Substitutions at the interface of a nanobody designed against RimI

The target is RimI of Acinetobacter, the enzyme that acetylates ribosomal protein S18. The site lies mainly on two helical stretches near its N terminus, where charged side chains surround a small hydrophobic patch. The binder is a nanobody of 116 residues. All structures and binding effects described here are computed, and none has been measured.

Target sequence: MFIIRPTEDKDLDPILELWENCGITRPWNHPETDFFRKMTQKDNLFLVAEKDNTVIGSIMGGYDGHRGWIHYLAVHPSHQRIGIATALMQNIERRLIAVGCPKVQLMVRADNTSVIDFYEQLDFEKIESVSLGKRLIKD

Starting nanobody: EVQLVESGGGLVQAGGSLGLSCSASGLTGEILATGWYRQAPGKQREFVARISSSGSIYYADTVKGRFTISRDNAKNTVYLQMNSLKPEDTAVYYCSSYIENQGRYWGQGTLVTVSS

Residues are numbered sequentially along each chain, not by an antibody scheme. In the starting model, the nanobody's CDR1 rests on target T33 and F36, and CDR2 covers target D9, K10 and L12. CDR3 reaches target H30, E32 and R37 and the hydrophobic patch, and joins framework residue Y37 in polar bonds to target D13. Substitutions always refer to the nanobody, and each mutant is built on the best design so far and compared with it.

The mutant Y58N, in CDR2, is expected to be a stronger binder. Asparagine lies against target D9 and K10, as the tyrosine did, and nearby binder S56 gains a hydrogen bond to D9. A smaller polar side chain may let the loop settle more closely around this aspartate. Y58N is carried forward.

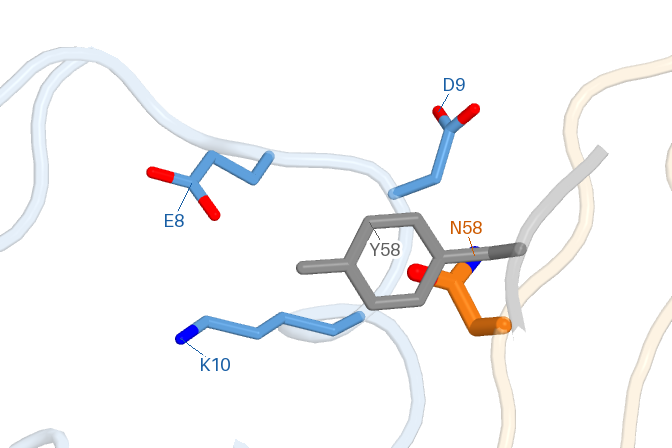
Y58N beside target E8, D9 and K10, with the old side chain in gray, the new one in orange and target residues in blue. These views use one predicted model apiece and draw its polar contacts as dashes; the description keeps to bonds found in a majority of the models.

With L32K in CDR1, predicted affinity falls sharply. The leucine sits against target E32, T33 and F36, whereas the lysine mutant cannot be placed reliably on the target. Although a glutamate is within reach, the likely cost is that a charged group replaces a hydrophobic partner for the F36 ring.

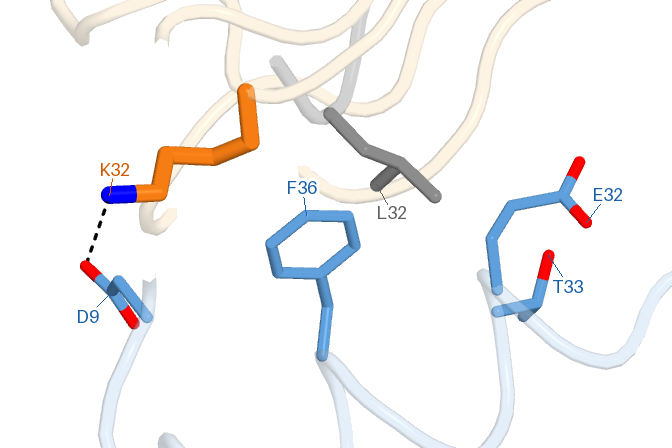
L32K with target D9, E32, T33 and F36.

G103D, in CDR3, comes out far behind in the prediction. The glycine backbone forms a hydrogen bond to target E32, and with aspartate no dependable complex emerges. Repulsion between the new carboxylate and E32 is a plausible cause.

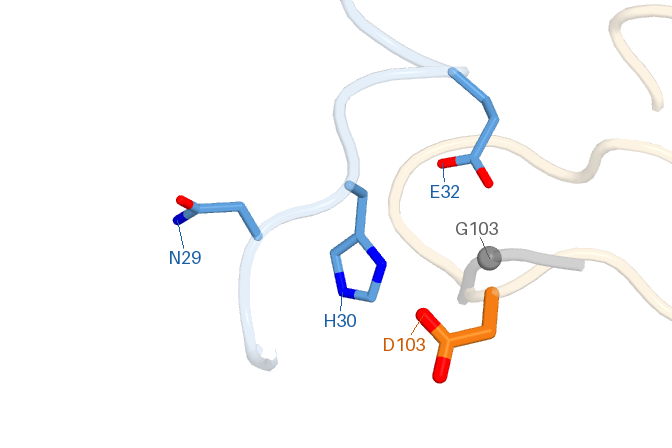
G103D with target N29, H30 and E32.

The charge reversal R104E, also in CDR3, is computed to be strongly unfavorable. Arginine forms a salt bridge with target D13, and glutamate would turn that attraction into repulsion. The model no longer settles on a binding mode.

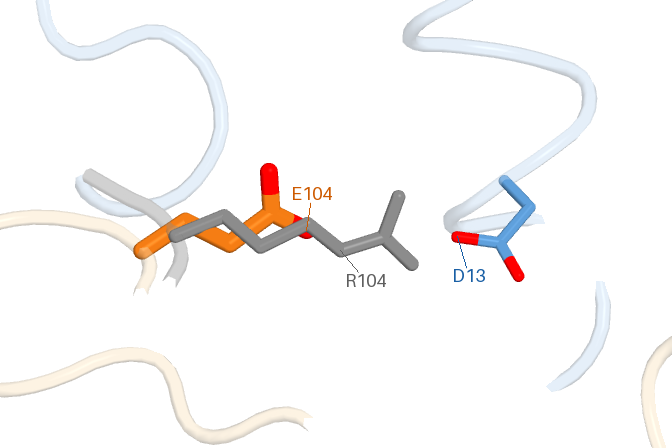
R104E near target D13, with the mutant superimposed on the earlier design's pose.

The double mutant L32I/R104L is expected to be a much weaker binder. It changes the shape of the side chain facing target T33 and F36 and removes the charge that pairs with target D13. Its placement is uncertain, and the loss cannot be assigned to either substitution, though leucine is chemically a poor partner for an aspartate.

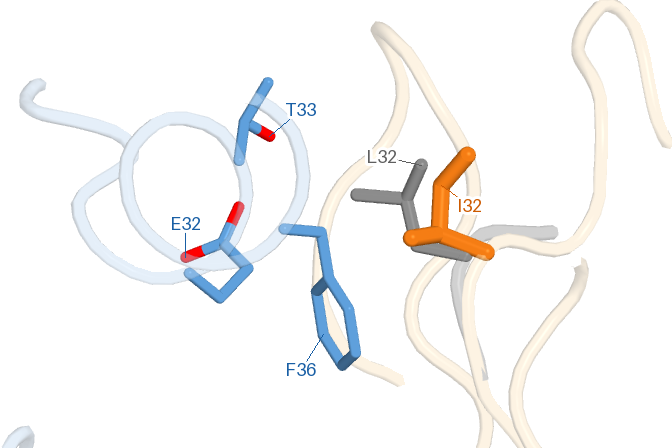
Position 32 of L32I/R104L, superimposed on the earlier pose, with target E32, T33 and F36.

N101V in CDR3 is expected to hurt considerably. The asparagine lies against target H30 and has backbone hydrogen bonds to H30 and T33, while the valine mutant yields no trustworthy complex. Valine could in principle make the same backbone bonds, so its branched side chain may disfavor the loop shape they require.

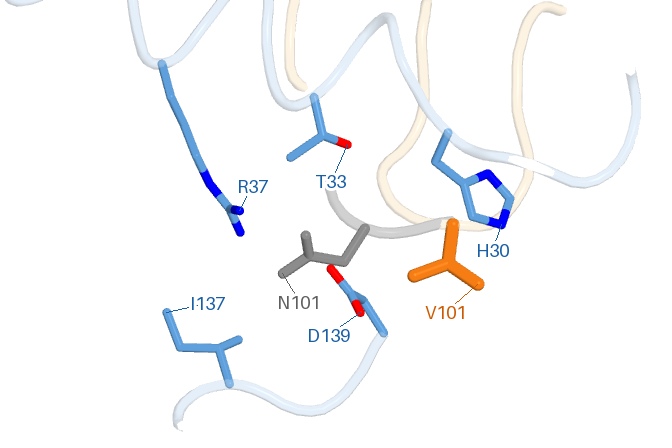
N101V with target H30, T33, R37, I137 and D139.

For I99F/E100A in CDR3, the prediction shows a large fall in affinity. The isoleucine only grazes target E32 and T33, but the glutamate lies along target R37 and forms a salt bridge with it. The mutant has no well-defined pose, which could reflect the lost charge, the added ring or both.

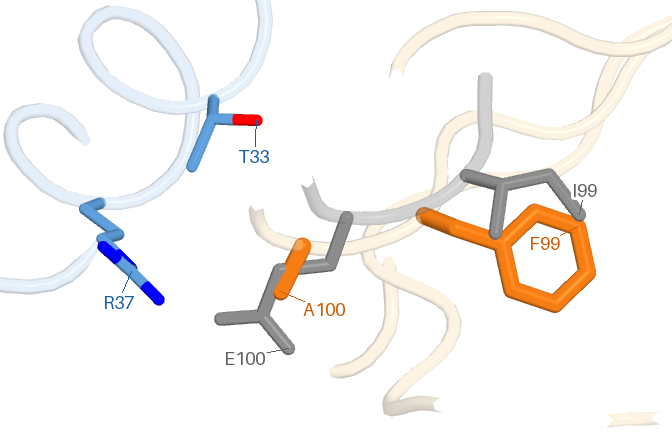
I99F/E100A with target T33 and R37.

E100N on its own also comes out far behind in the prediction, again without a reliable pose. Asparagine is polar, but it is shorter than glutamate and neutral. The result suggests that hydrogen-bonding capacity alone cannot replace the ionic pairing with target R37.

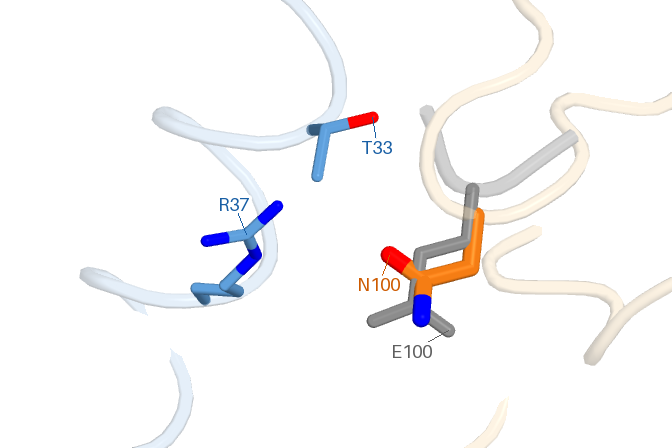
E100N with target T33 and R37.

Predicted affinity drops steeply with R50E in CDR2. In the best design so far, this arginine bonds to the backbone of target D9, lies against L12 and forms a salt bridge with D13. Glutamate would bring negative charge close to both aspartates, which probably explains why no credible complex is found.

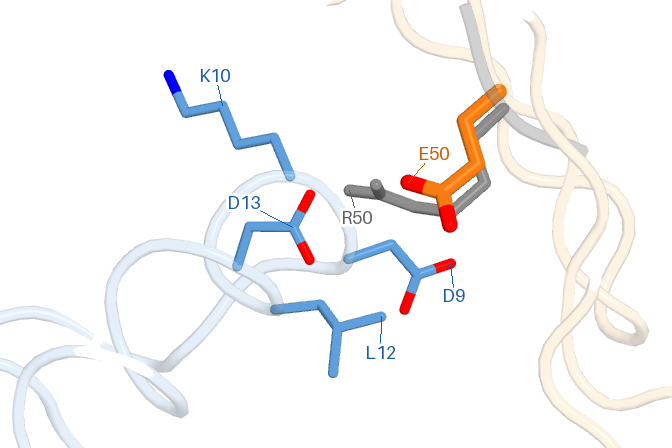
R50E with target D9, K10, L12 and D13.

N58Y/R104E is computed to be highly unfavorable. It restores the tyrosine beside target D9 and K10 and reverses the charge facing target D13, leaving the binding mode unresolved. R104E does as much alone, so this mutant says little about position 58.

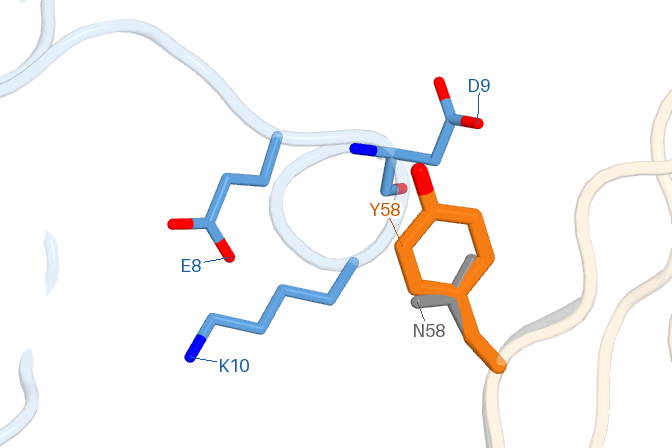
Position 58 of N58Y/R104E, superimposed on the earlier pose, with target E8, D9 and K10.

R50G is expected to bind far more weakly. Glycine adds no repelling charge, yet the nanobody again lacks a convincing placement. Removing the side chain that reaches target D9, L12 and D13, with nothing to fill the space, appears costly in itself.

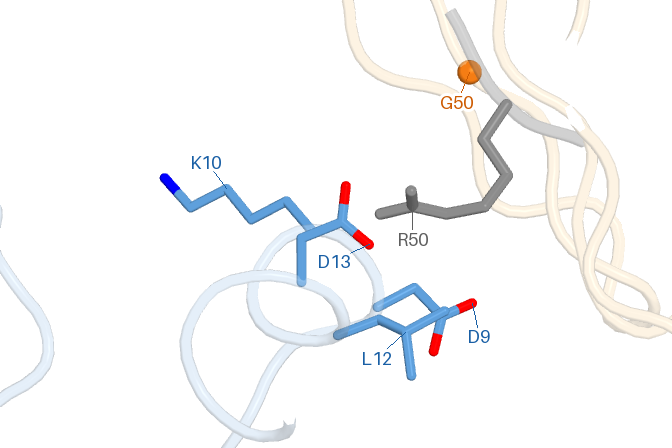
R50G with target D9, K10, L12 and D13.

The CDR2 mutant R50H/S52Y comes out ahead in the prediction. Histidine gives up the arginine's bonds and only brushes target D13. At position 52, where serine scarcely reached target D9 and F36, tyrosine lies against D9, K10, L12 and F36, and binder S54 gains a hydrogen bond to D9. The larger ring may compensate for the arginine, although neither substitution is tested alone. Both are kept, alongside Y58N.

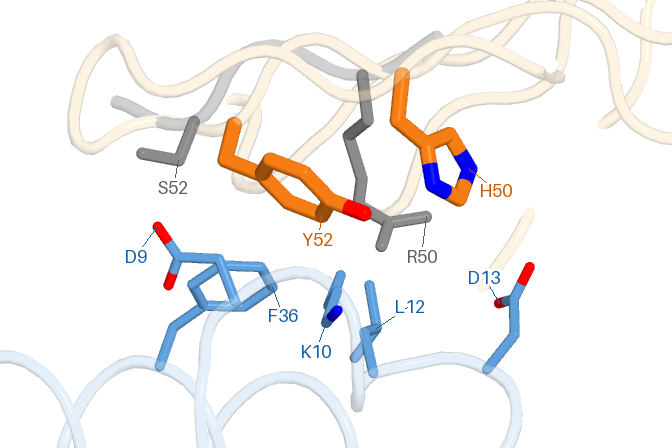
R50H/S52Y with target D9, K10, L12, D13 and F36.

With S56D, also in CDR2, predicted affinity rises substantially. The serine's hydrogen bond to target D9 gives way to a salt bridge between the aspartate and target K42, and the nanobody shifts. Framework F47 now meets target D9 and K10, and binder H50 forms a hydrogen bond to D9. Binder L32 loses contact with target E32, binder Y52 with target L12, and binder Y37 no longer bonds to target D13. The new charge pair and the closer fit around D9 apparently outweigh these losses. S56D joins the best design so far.

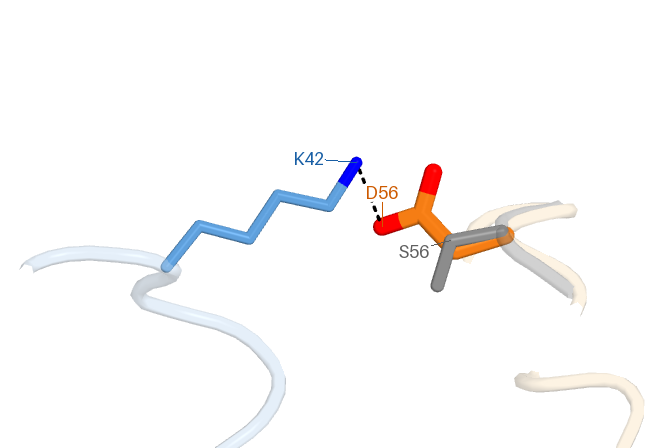
S56D with target K42, the preceding binder superimposed on the new pose.

G103T leaves predicted affinity essentially unchanged. In the current pose the glycine is only marginally in contact with target H30 and E32, and the same holds for threonine. This tolerance fits the idea that charge was the problem in G103D, but the pose has changed since that test. Glycine is retained.

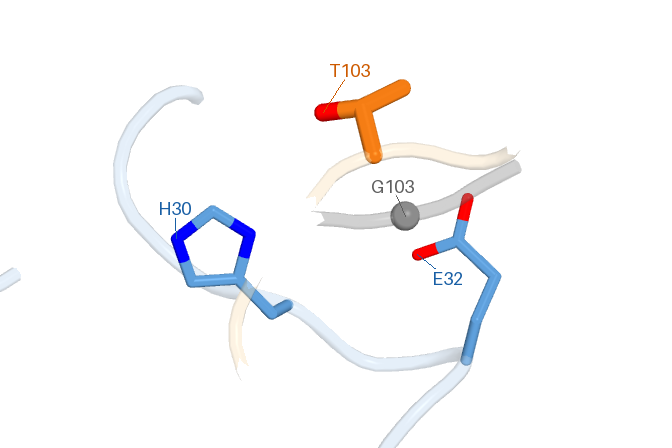
G103T with target H30 and E32.

The reversion N58Y, now made alone, is expected to hurt greatly. Asparagine at this stage lies against target D9 and forms a hydrogen bond with it, whereas tyrosine rests on target K10. The nanobody moves, regaining some earlier contacts but losing those of binder F47 with D9 and K10 and the bond from binder H50 to D9. The bulky ring seems incompatible with the close arrangement around that aspartate, and asparagine stays.

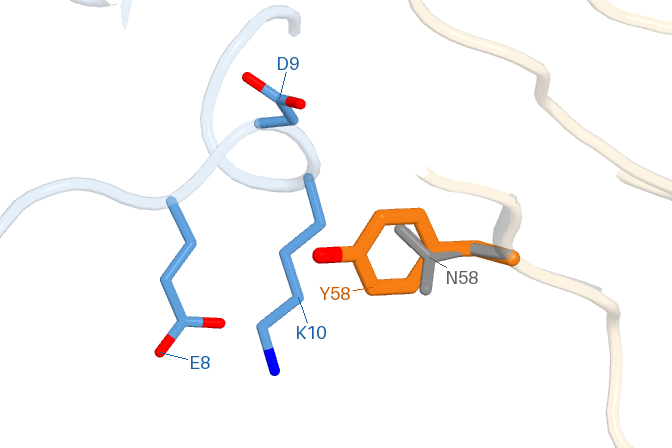
N58Y with target E8, D9 and K10, the preceding binder superimposed on the new pose.

Y98M in CDR3 comes out about level in the prediction. Tyrosine spans target L12, E32 and F36, while methionine keeps only F36. Binder R104 picks up contact with L12, and binder E100 lies less closely along target R37. Hydrophobic contact with F36 may matter more here than the ring itself, but with no predicted gain the tyrosine remains.

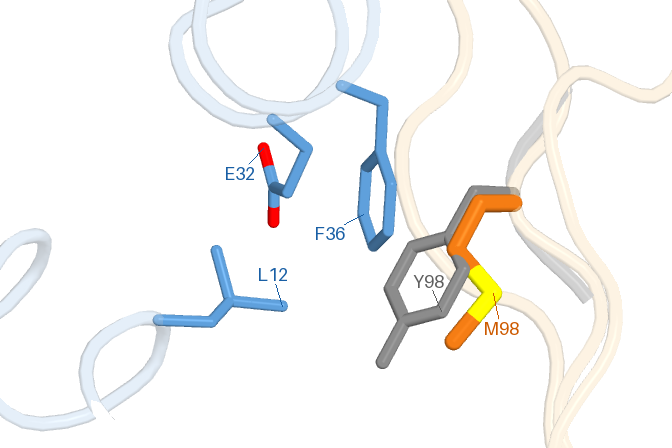
Y98M with target L12, E32 and F36.

A33L in CDR1 is computed to be very unfavorable. Alanine sits directly against target F36, and with leucine the complex cannot be modelled with confidence. There is probably no room for more than a small side chain.

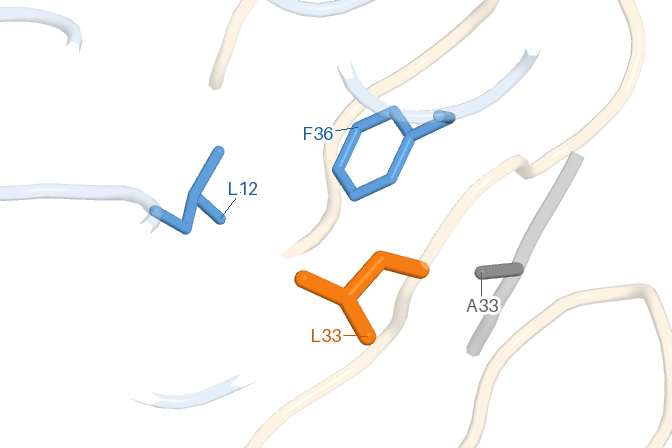
A33L with target L12 and F36.

Y52L/E100D is expected to be a far weaker binder. Leucine still touches target D9 and F36 but lacks the tyrosine's hydrogen bond to D9 and its contact with M39. Aspartate at position 100 keeps the salt bridge to target R37 and bonds to T33, though it no longer lies along the arginine. Binder Y37 returns to target D13, but binder F47 loses its contacts with D9 and K10, binder H50 loses its bond to D9, and binder D56 comes close to the like charge of D9. The disruption centers on CDR2, although the two substitutions cannot be separated, and neither is kept.

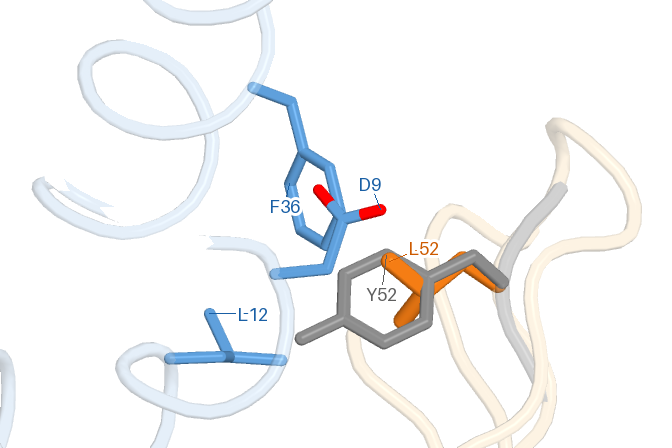
Position 52 of Y52L/E100D with target D9, L12 and F36, the preceding binder superimposed on the new pose.

The best design overall is R50H/S52Y/S56D/Y58N, with all its changes in CDR2. It is expected to be a much stronger binder than the starting nanobody, and its interface is modelled with confidence.

Final nanobody: EVQLVESGGGLVQAGGSLGLSCSASGLTGEILATGWYRQAPGKQREFVAHIYSSGDINYADTVKGRFTISRDNAKNTVYLQMNSLKPEDTAVYYCSSYIENQGRYWGQGTLVTVSS

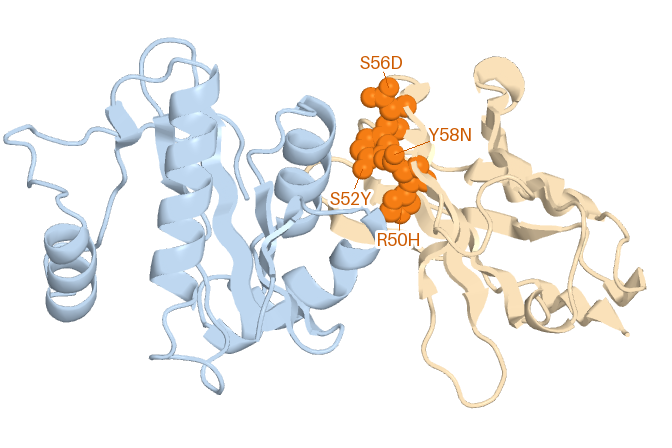
The final complex, with the target in pale blue, the binder in pale orange and side chains that differ from the start as orange spheres.

The predictions favor a binder that covers target F36 with hydrophobic side chains and matches the charges around it. Facing F36, they favor leucine at binder position 32, a small alanine at 33, tyrosine at 52, and tyrosine or methionine at 98. Target D9 is best surrounded by hydrogen-bonding partners, here binder H50, Y52 and a compact N58, with F47 alongside. The favored charges are acidic residues at binder positions 56 and 100, opposite target K42 and R37, and arginine at 104, opposite target D13. Asparagine at 101 is also preferred, with its backbone bonded to target H30 and T33. The changes predicted to be worth avoiding are negative charge at binder positions 50, 103 or 104, lysine at 32, extra bulk at 33 or 58, valine at 101, removal of the side chain at 50 and loss of the charge at 100.